Target, regulatory protein RecX from a SAR116 cluster bacterium: MKAISETEKILENIGLKYLSKFETSEKQFKDFLWKKMLKINHELDQKEQDLLIKNILTKMKKLNYVNDSRYSELKSEQIFNTGGSKRMIIAKLTEKGIPESIIMNSLETLLKNNKSELISALIYIKKRRMGIFYSKNKNDNNPEELKKKWYGALARRGFSYDIVKKVLSIEDQFEAENIINRMKI

Starting binder, a 67-residue minibinder: SEIERLKAQIADVEAQQAEYGRVLRRLRASPSSTENQIAFVEGILRRLDAEYARLKRQLALAELEAQ

Backbone model:
């Protein structure tokens, strides 16, 4: 009991220090604690280790220091703001152990705030200087090859064909900028 | 002190959460409110929740280190 209590105190302190720096998912925090447990000199069996980590996670969840819904909202917005696709948001949140229902709620929240996937695709091509944001001043006489490259890049970013087609069909840079700026922030 | 500074920041966030919570209830009760107005205030409350959680985690660490 004393060895369990001492080990829990050490691991909880390490966990709290981590949480003071980062917003995390439940899975990410649990995996962090397991990694740190391997470095602690303890004599706990596997059952005791499982209980210890479960107790720390339960406590941090009760205190609202770890929250999958909050993580999902923050992360999905971060990915959107860097020009990430819906597919990319789903993949990254799934990797972090976020339940599908929470992920779908986060996607719905983006739409409610006028953060459509067309806008994230525009953010991406602006960042990468593609499509309407391409500034080529000399001797690029192969527009079909450029368009193929842009389709490929956007597809690799996870955008659907319909979104790629829409974003690359915009012919007015002011229109593109206005669409992005309607997001406000 | 660090602890006193964090407690003051937390109290400020709590006051803002209470204020915007009242605004949101008013908007939801009003037939003239738009979905965009409600979503805007909901966004403010989400950012305040994230700030509150961050400050609470920082306060917990500061209090632990002061022991």
């Amino acid at each position: 009991m004393k060895a369990i209590s001492e080990t829990e105190k050490i691991l909880e302190n390490i966990g709290l220090k981590y949480l003071s720096k980062f917003e995390t998912s439940e899975k990410q925090f649990k995996d962090f604690l397991w990694k740190k447990m391997l470095k602690i000199n303890h004599e706990l069996d596997q059952k005791e280790q499982d209980l210890l980590i479960k107790n720390i996670l339960t406590k941090m969840k009760k205190l609202n220091y770890v929250n999958d819904s909050r993580y999902s909202e923050l992360k999905s917005e971060q990915i959107f703001n860097t020009g990430g696709s819906k597919r990319m948001i789903i993949a990254k949140l799934t990797e972090k152990g976020i339940p599908e229902s929470i992920i779908m709620n986060s996607l719905e929240t983006l739409l409610k705030n006028n953060k459509s996937e067309l806008i994230s695709a525009l953010i991406y091509i602006k960042k990468r200087r593609m499509g309407i944001f391409y500034s080529k001043n000399k001797n690029d006489n192969n527009p079909e090859e450029l368009k193929k490259k842009w389709y490929g890049a956007l597809a690799r970013r996870g955008f659907s064909y319909d979104i790629v087609k829409k974003v690359l069909s915009i012919e007015d840079q002011f229109e593109a900028e206005n669409i992005i700026n309607r997001m406000k922030i | 002190s660090e602890i006193e500074r964090l407690k003051a920041q937390i109290a400020d966030v709590e006051a803002q959460q209470a204020e915007y919570g009242r605004v949101l209830r008013r908007l939801r009760a009003s037939p003239s409110s738009t979905e965009n107005q409600i979503a805007f205030v909901e966004g403010i409350l989400r950012r305040l929740d994230a700030e509150y959680a961050r400050l609470k985690r920082q306060l917990a660490l500061a209090e632990l280190e002061a022991q």

The site on RecX was largely helical. The binder's second helix ran from target Glu73 and Leu74, past Arg70, Tyr65 and Glu23, to a stretch bearing Asn13, Leu16, Lys17, Leu19 and Ser20. All structures and binding outcomes here came from a structure prediction model, and none was measured in an assay. Each variant was compared with the parent sequence, the best design up to that point.

## Variant 1

Lys56Leu + Gln58Asn was predicted to bind more weakly. Binder Lys56 had only grazed target Tyr65, as Gln58 had target Ser20. The variant could not be placed reliably, and those faint contacts did little to explain the loss.

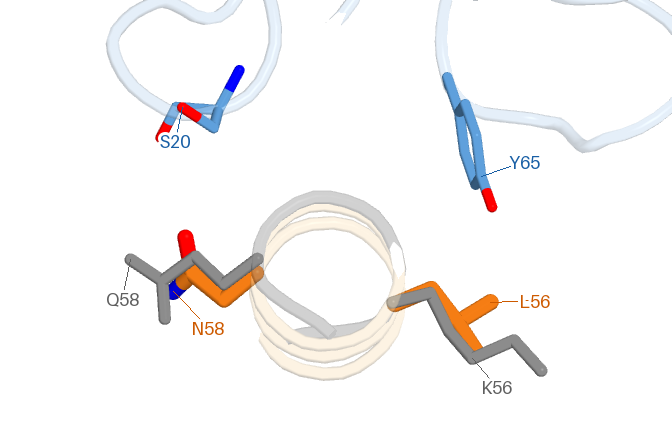
Lys56Leu + Gln58Asn near target Ser20 and Tyr65, with old side chains in gray, new ones in orange and target residues in blue. In every panel, a dashed line is a polar contact in that particular model; some don't hold up in repeat predictions, and the text doesn't count them.

## Variant 2

Ala60Asn + Leu61Phe was expected to reduce affinity. Binder Ala60 had rested against target Leu16 and Tyr65, and Leu61 against Lys17 and Ser20. A polar amide may have suited the hydrophobic spot at 60 poorly, but the binding mode was uncertain and the two effects could not be separated.

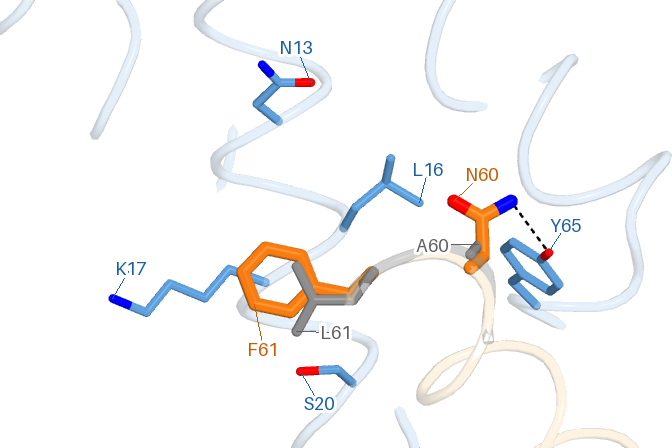
Ala60Asn + Leu61Phe with target Leu16, Lys17, Ser20 and Tyr65.

## Variant 3

With Ala50Tyr + Ala60Leu, the binder was predicted to bind much more weakly, and no dependable complex emerged. Both alanines had lain against the target, Ala50 on Leu74 and Ala60 on Leu16 and Tyr65. Extra bulk at either position could have held the helix away from the surface.

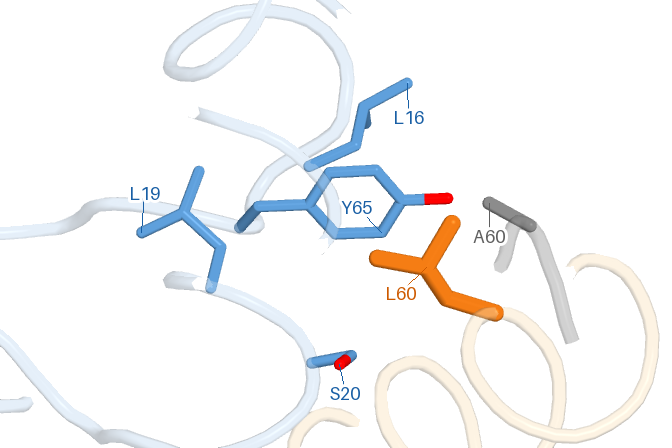
Ala60Leu with target Leu16, Leu19, Ser20 and Tyr65.

## Variant 4

Leu61Ile was expected to reduce affinity sharply. The leucine had lain against target Lys17 and Ser20, whereas the isoleucine variant had no clear placement. The two residues are isomers, so shape was the likely cause: isoleucine branches next to the backbone and is less comfortable in a helix.

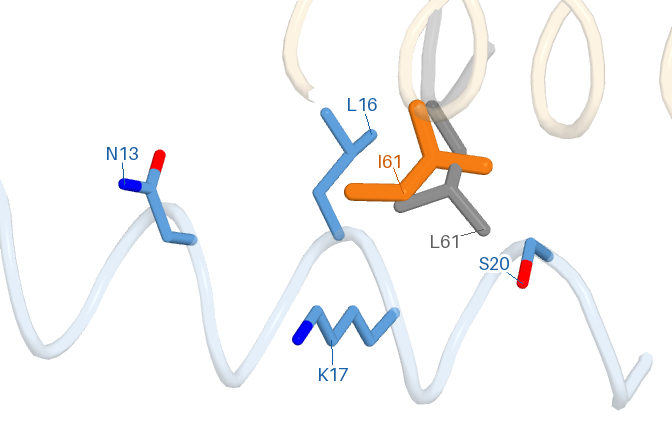
Leu61Ile with target Asn13, Leu16, Lys17 and Ser20.

## Variant 5

Phe40Arg + Arg46Phe was predicted to bind much more tightly and became the parent sequence. Binder Phe40 had made no consistent contact, while Arg40 reached the target's final residue, Ile185. Binder Arg46 had leaned on target Glu73, while Phe46 covered Arg70, Glu73 and Leu74.

The ring plausibly suited the leucine and the hydrocarbon stems of the charged residues, and it removed a positive charge from near target Arg70. Either substitution, or both, could have produced the gain.

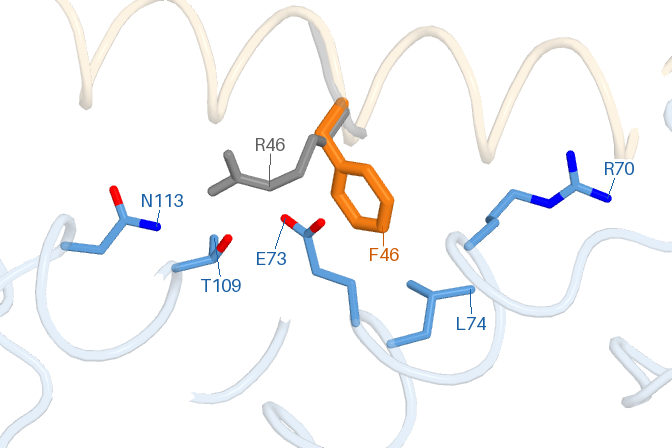
Arg46Phe with target Arg70, Glu73 and Leu74.

## Variant 6

Ala50Ile + Leu61Ile was expected to reduce affinity greatly. Binder Ala50 now touched target Arg70 and Leu74, but Ile50 kept only Arg70. At 61, isoleucine held target Lys17 and traded Ser20 for Leu16. Since Leu61Ile had been costly alone in variant 4, the share owed to Ile50 was unclear.

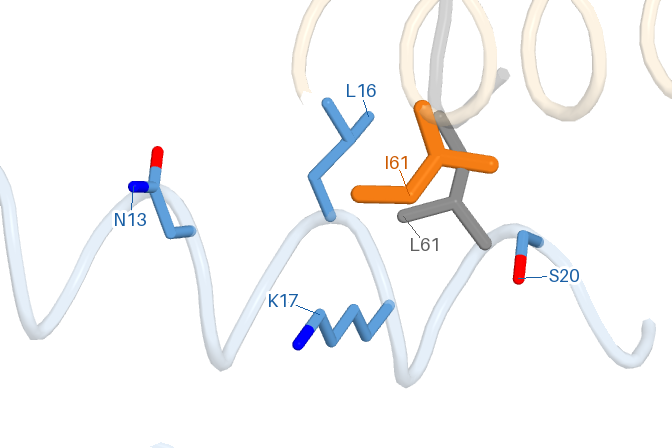
Leu61Ile with target Asn13, Leu16, Lys17 and Ser20.

## Variant 7

For Arg40Ala + Arg57Gln, the model predicted much weaker binding and settled on no reliable arrangement. Binder Arg57 had formed a salt bridge with target Glu23, hydrogen-bonded to the Leu19 backbone and lain against Leu19 and Tyr65, though near the like charge of Arg70. A neutral glutamine cannot form that bridge, and alanine at 40 was probably too short to reach target Ile185. Either loss could have mattered.

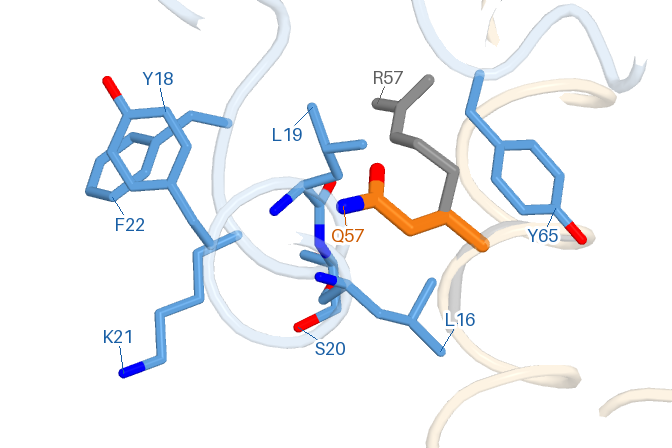
Arg57Gln, overlaid on the parent's pose, with target Leu19, Ser20, Phe22 and Tyr65.

## Variant 8

Phe46Ile left predicted affinity about the same, and the parent sequence stayed. Of the ring's partners, target Arg70, Glu73 and Leu74, isoleucine retained only Glu73. Binder Ala60 also lost target Tyr65.

New contacts may have compensated: binder Asn36 hydrogen-bonded to the target's Lys112 backbone, and binder Asp49 hydrogen-bonded to target Asn64 and leaned on Arg70. A ring at 46 did not appear essential.

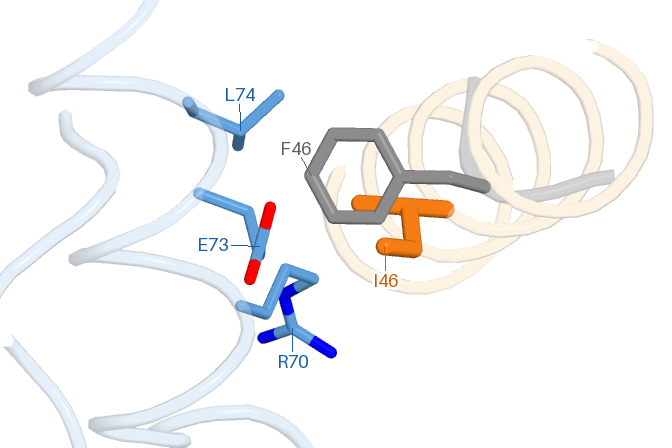
Phe46Ile with target Arg70, Glu73 and Leu74.

## Variant 9

Ala50Asn was predicted to bind far more weakly, and its position on the target was uncertain. The alanine's methyl group had fitted against target Arg70 and Leu74. Asparagine is larger, polar and less helix-friendly, so the result suggested a snug spot suited to a small nonpolar residue.

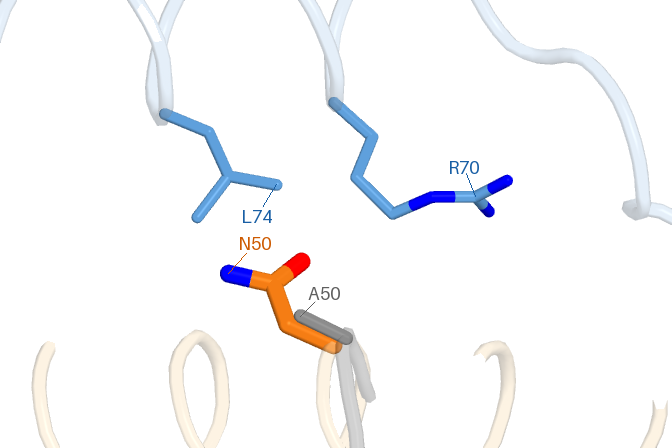
Ala50Asn with target Arg70 and Leu74.

## Variant 10

Lys56Gln + Ala60Val was expected to reduce affinity substantially. Binder Lys56 had merely brushed target Tyr65, whereas Ala60 sat directly on Leu16 and Tyr65. Crowding by the branched valine was plausible, but there was no trustworthy complex to show it, and Lys56 had also been replaced in the weaker variant 1.

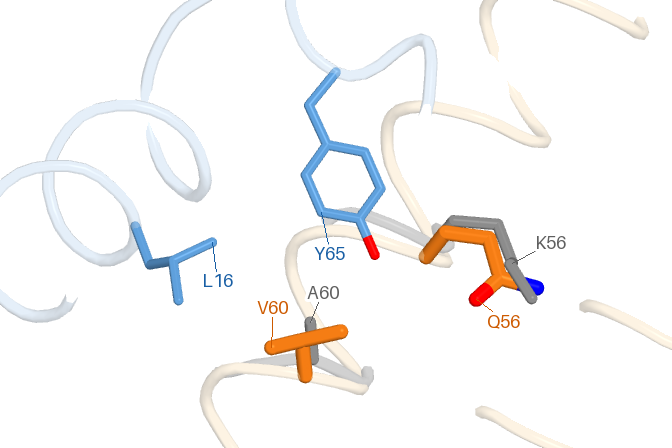
Lys56Gln + Ala60Val with target Leu16 and Tyr65.

## Variant 11

Phe46Asn + Ala60Tyr was predicted to bind much more weakly. Binder Asn46 kept target Arg70 but gave up Glu73 and Leu74. Binder Tyr60 stayed on target Leu16 and hydrogen-bonded to Glu12, but lost Tyr65.

Binder Ala50, Leu61 and Leu64 also parted from target Leu74, Ser20 and Asn13, respectively, suggesting that the helix had shifted. New hydrogen bonds from binder Asn36, Arg40 and Asp49 apparently could not make up for the lost packing.

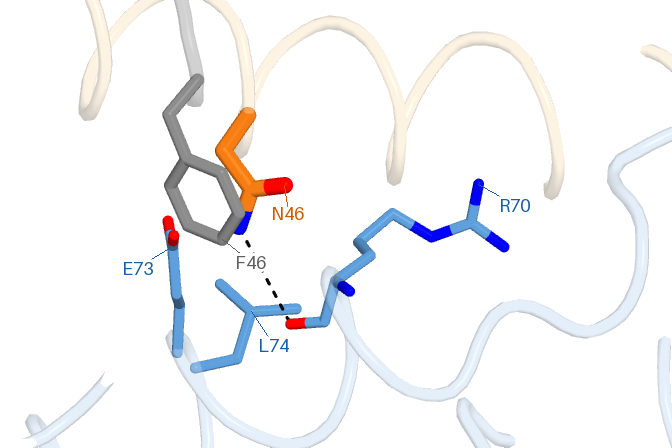
Phe46Asn with target Arg70, Glu73 and Leu74.

## Variant 12

Arg57Lys was predicted to bind about as tightly as the parent sequence, which was retained. Lysine preserved the salt bridge to target Glu23, the hydrogen bond to the Leu19 backbone and the contacts with Leu19 and Tyr65, and added Ser20. Elsewhere, binder Asp49 gained a hydrogen bond to target Asn64, while binder Ala50 lost Leu74 and Leu61 lost Ser20. A long, positively charged side chain seemed sufficient at 57.

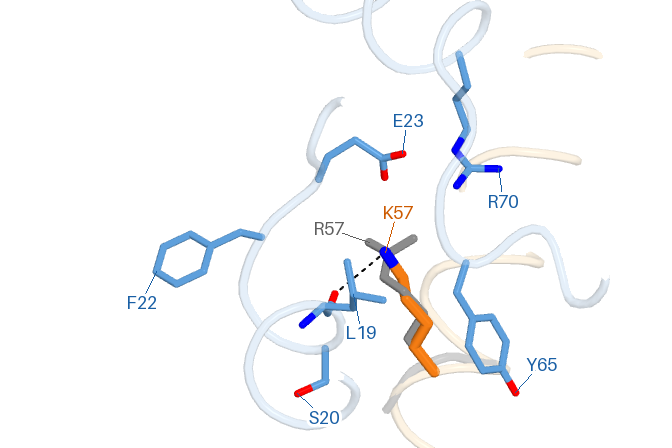
Arg57Lys with target Leu19, Ser20, Glu23, Tyr65 and Arg70.

## Variant 13

With Asn36Lys + Ala50Asp, affinity was expected to fall steeply, and the model found no convincing placement. Binder Asn36 had only skimmed target Lys112 and Asn114, and a lysine there might have been repelled by Lys112. Aspartate at 50 could in principle have paired with target Arg70, but it also put a charge where alanine had touched Leu74, echoing the polar substitution in variant 9.

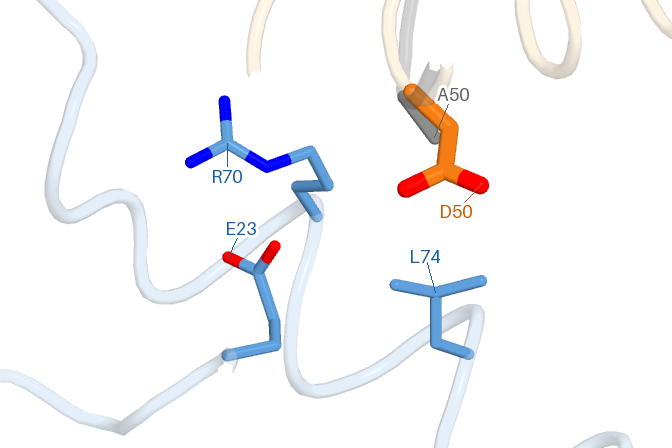
Ala50Asp with target Glu23, Arg70 and Leu74.

## Variant 14

Leu61Tyr was expected to enhance affinity and was carried forward. Tyrosine kept the leucine's contacts with target Lys17 and Ser20 and added Leu16. A broad ring with a polar tip probably suited this partly polar surface.

Ile61 had also reached Leu16, so that contact alone was unlikely to be the explanation. The result hinted that Asn60 had been the liability in variant 2, though Phe61 was never tried alone.

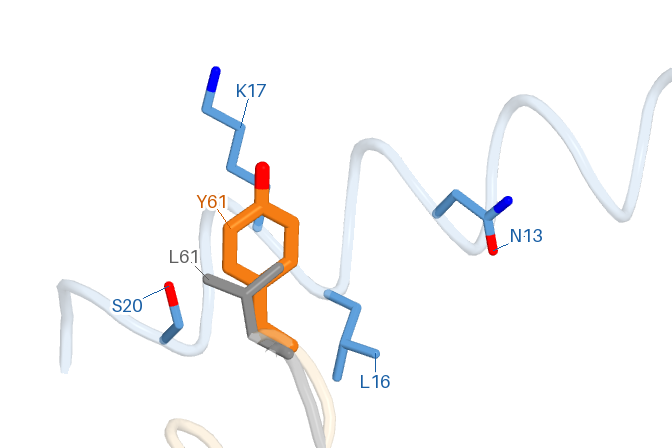
Leu61Tyr with target Asn13, Leu16, Lys17 and Ser20.

## Variant 15

Phe46Ile + Ala53Gln was predicted to bind more weakly. Binder Gln53 lay against target Asn64 and Arg70, which alanine had scarcely reached, and binder Ala39 picked up target Lys112. However, Ile46 only grazed target Glu73 and Thr109, leaving the ring's former patch largely uncovered, and binder Asp49 lost its salt bridge to Arg70. Because Phe46Ile had been neutral in an earlier parent, Gln53 or the combination may have been responsible.

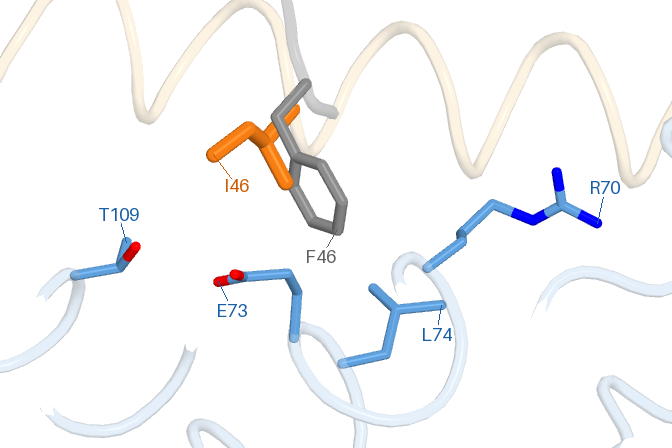
Phe46Ile with target Arg70, Glu73, Leu74 and Thr109.

## Variant 16

Asn36Leu + Ala53Trp was predicted to bind more tightly and replaced the parent sequence. Binder Leu36 settled against target Asn113 and Asn114, where asparagine had just brushed Asn114. Binder Trp53 spread over target Asn64, Tyr65 and Arg70, a surface offering an aromatic neighbor and a positive charge, both favorable partners for an indole ring.

Binder Ala39 also met target Lys112, and binder Arg40 lay against Ile185 and hydrogen-bonded to the Met183 backbone. The added contacts apparently outweighed the loss of the salt bridge between binder Asp49 and target Arg70, although neither substitution was tested alone.

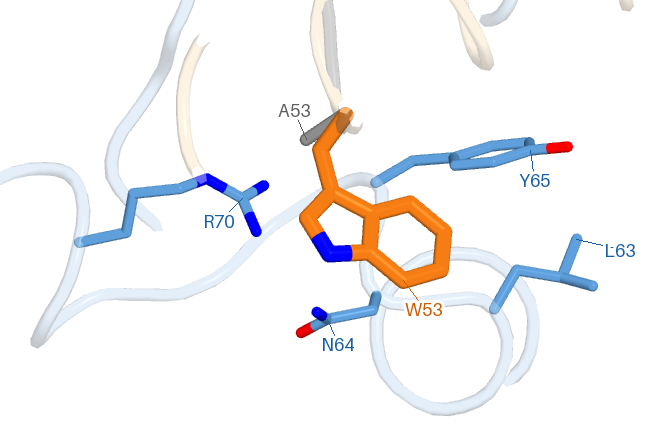
Ala53Trp with target Leu63, Asn64, Tyr65 and Arg70.

## The final design

Variant 16 was the best overall, carrying Asn36Leu + Phe40Arg + Arg46Phe + Ala53Trp + Leu61Tyr. It was predicted to bind much more tightly than the starting design, with a confidently modelled interface.

Final sequence: SEIERLKAQIADVEAQQAEYGRVLRRLRASPSSTELQIARVEGILFRLDAEYWRLKRQLAYAELEAQ

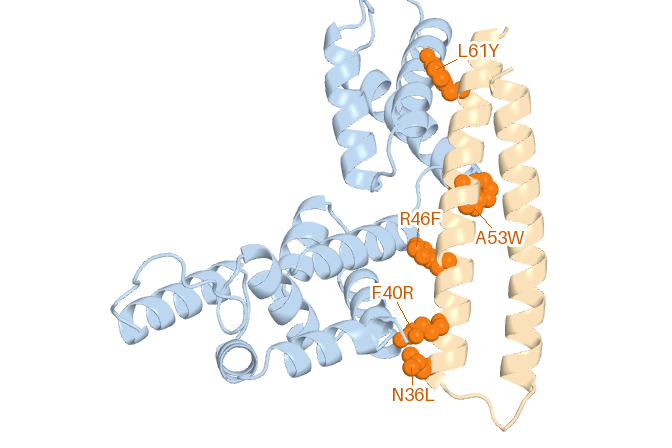
The final complex, with the target in pale blue, the binder in pale orange and side chains that differ from the start as orange spheres.

## What the predictions favored

The predictions favored a helix with broad side chains flanking small ones. Tyrosine at binder 61 suited target Leu16, Lys17 and Ser20. Phenylalanine at 46 covered target Arg70, Glu73 and Leu74, with isoleucine tolerated in one setting. Tryptophan at 53, leucine at 36 and arginine at 40 extended the interface, though each arrived with another substitution. Position 57 accepted arginine or lysine to pair with target Glu23 and the Leu19 backbone. In the final model, binder Arg47 also formed a salt bridge with target Glu77, and binder Gln58 and Leu64 touched target Ser20 and Asn13.

Alanine was preferred at binder 50, against target Arg70 and Leu74, and at 60, against target Leu16 and Tyr65. Every variant that replaced either was predicted to bind more weakly, although only Ala50Asn was tested alone. The predictions therefore argued against larger or polar residues at those two positions, against isoleucine at 61 and, less certainly, against removing the positive charges at 40 and 57.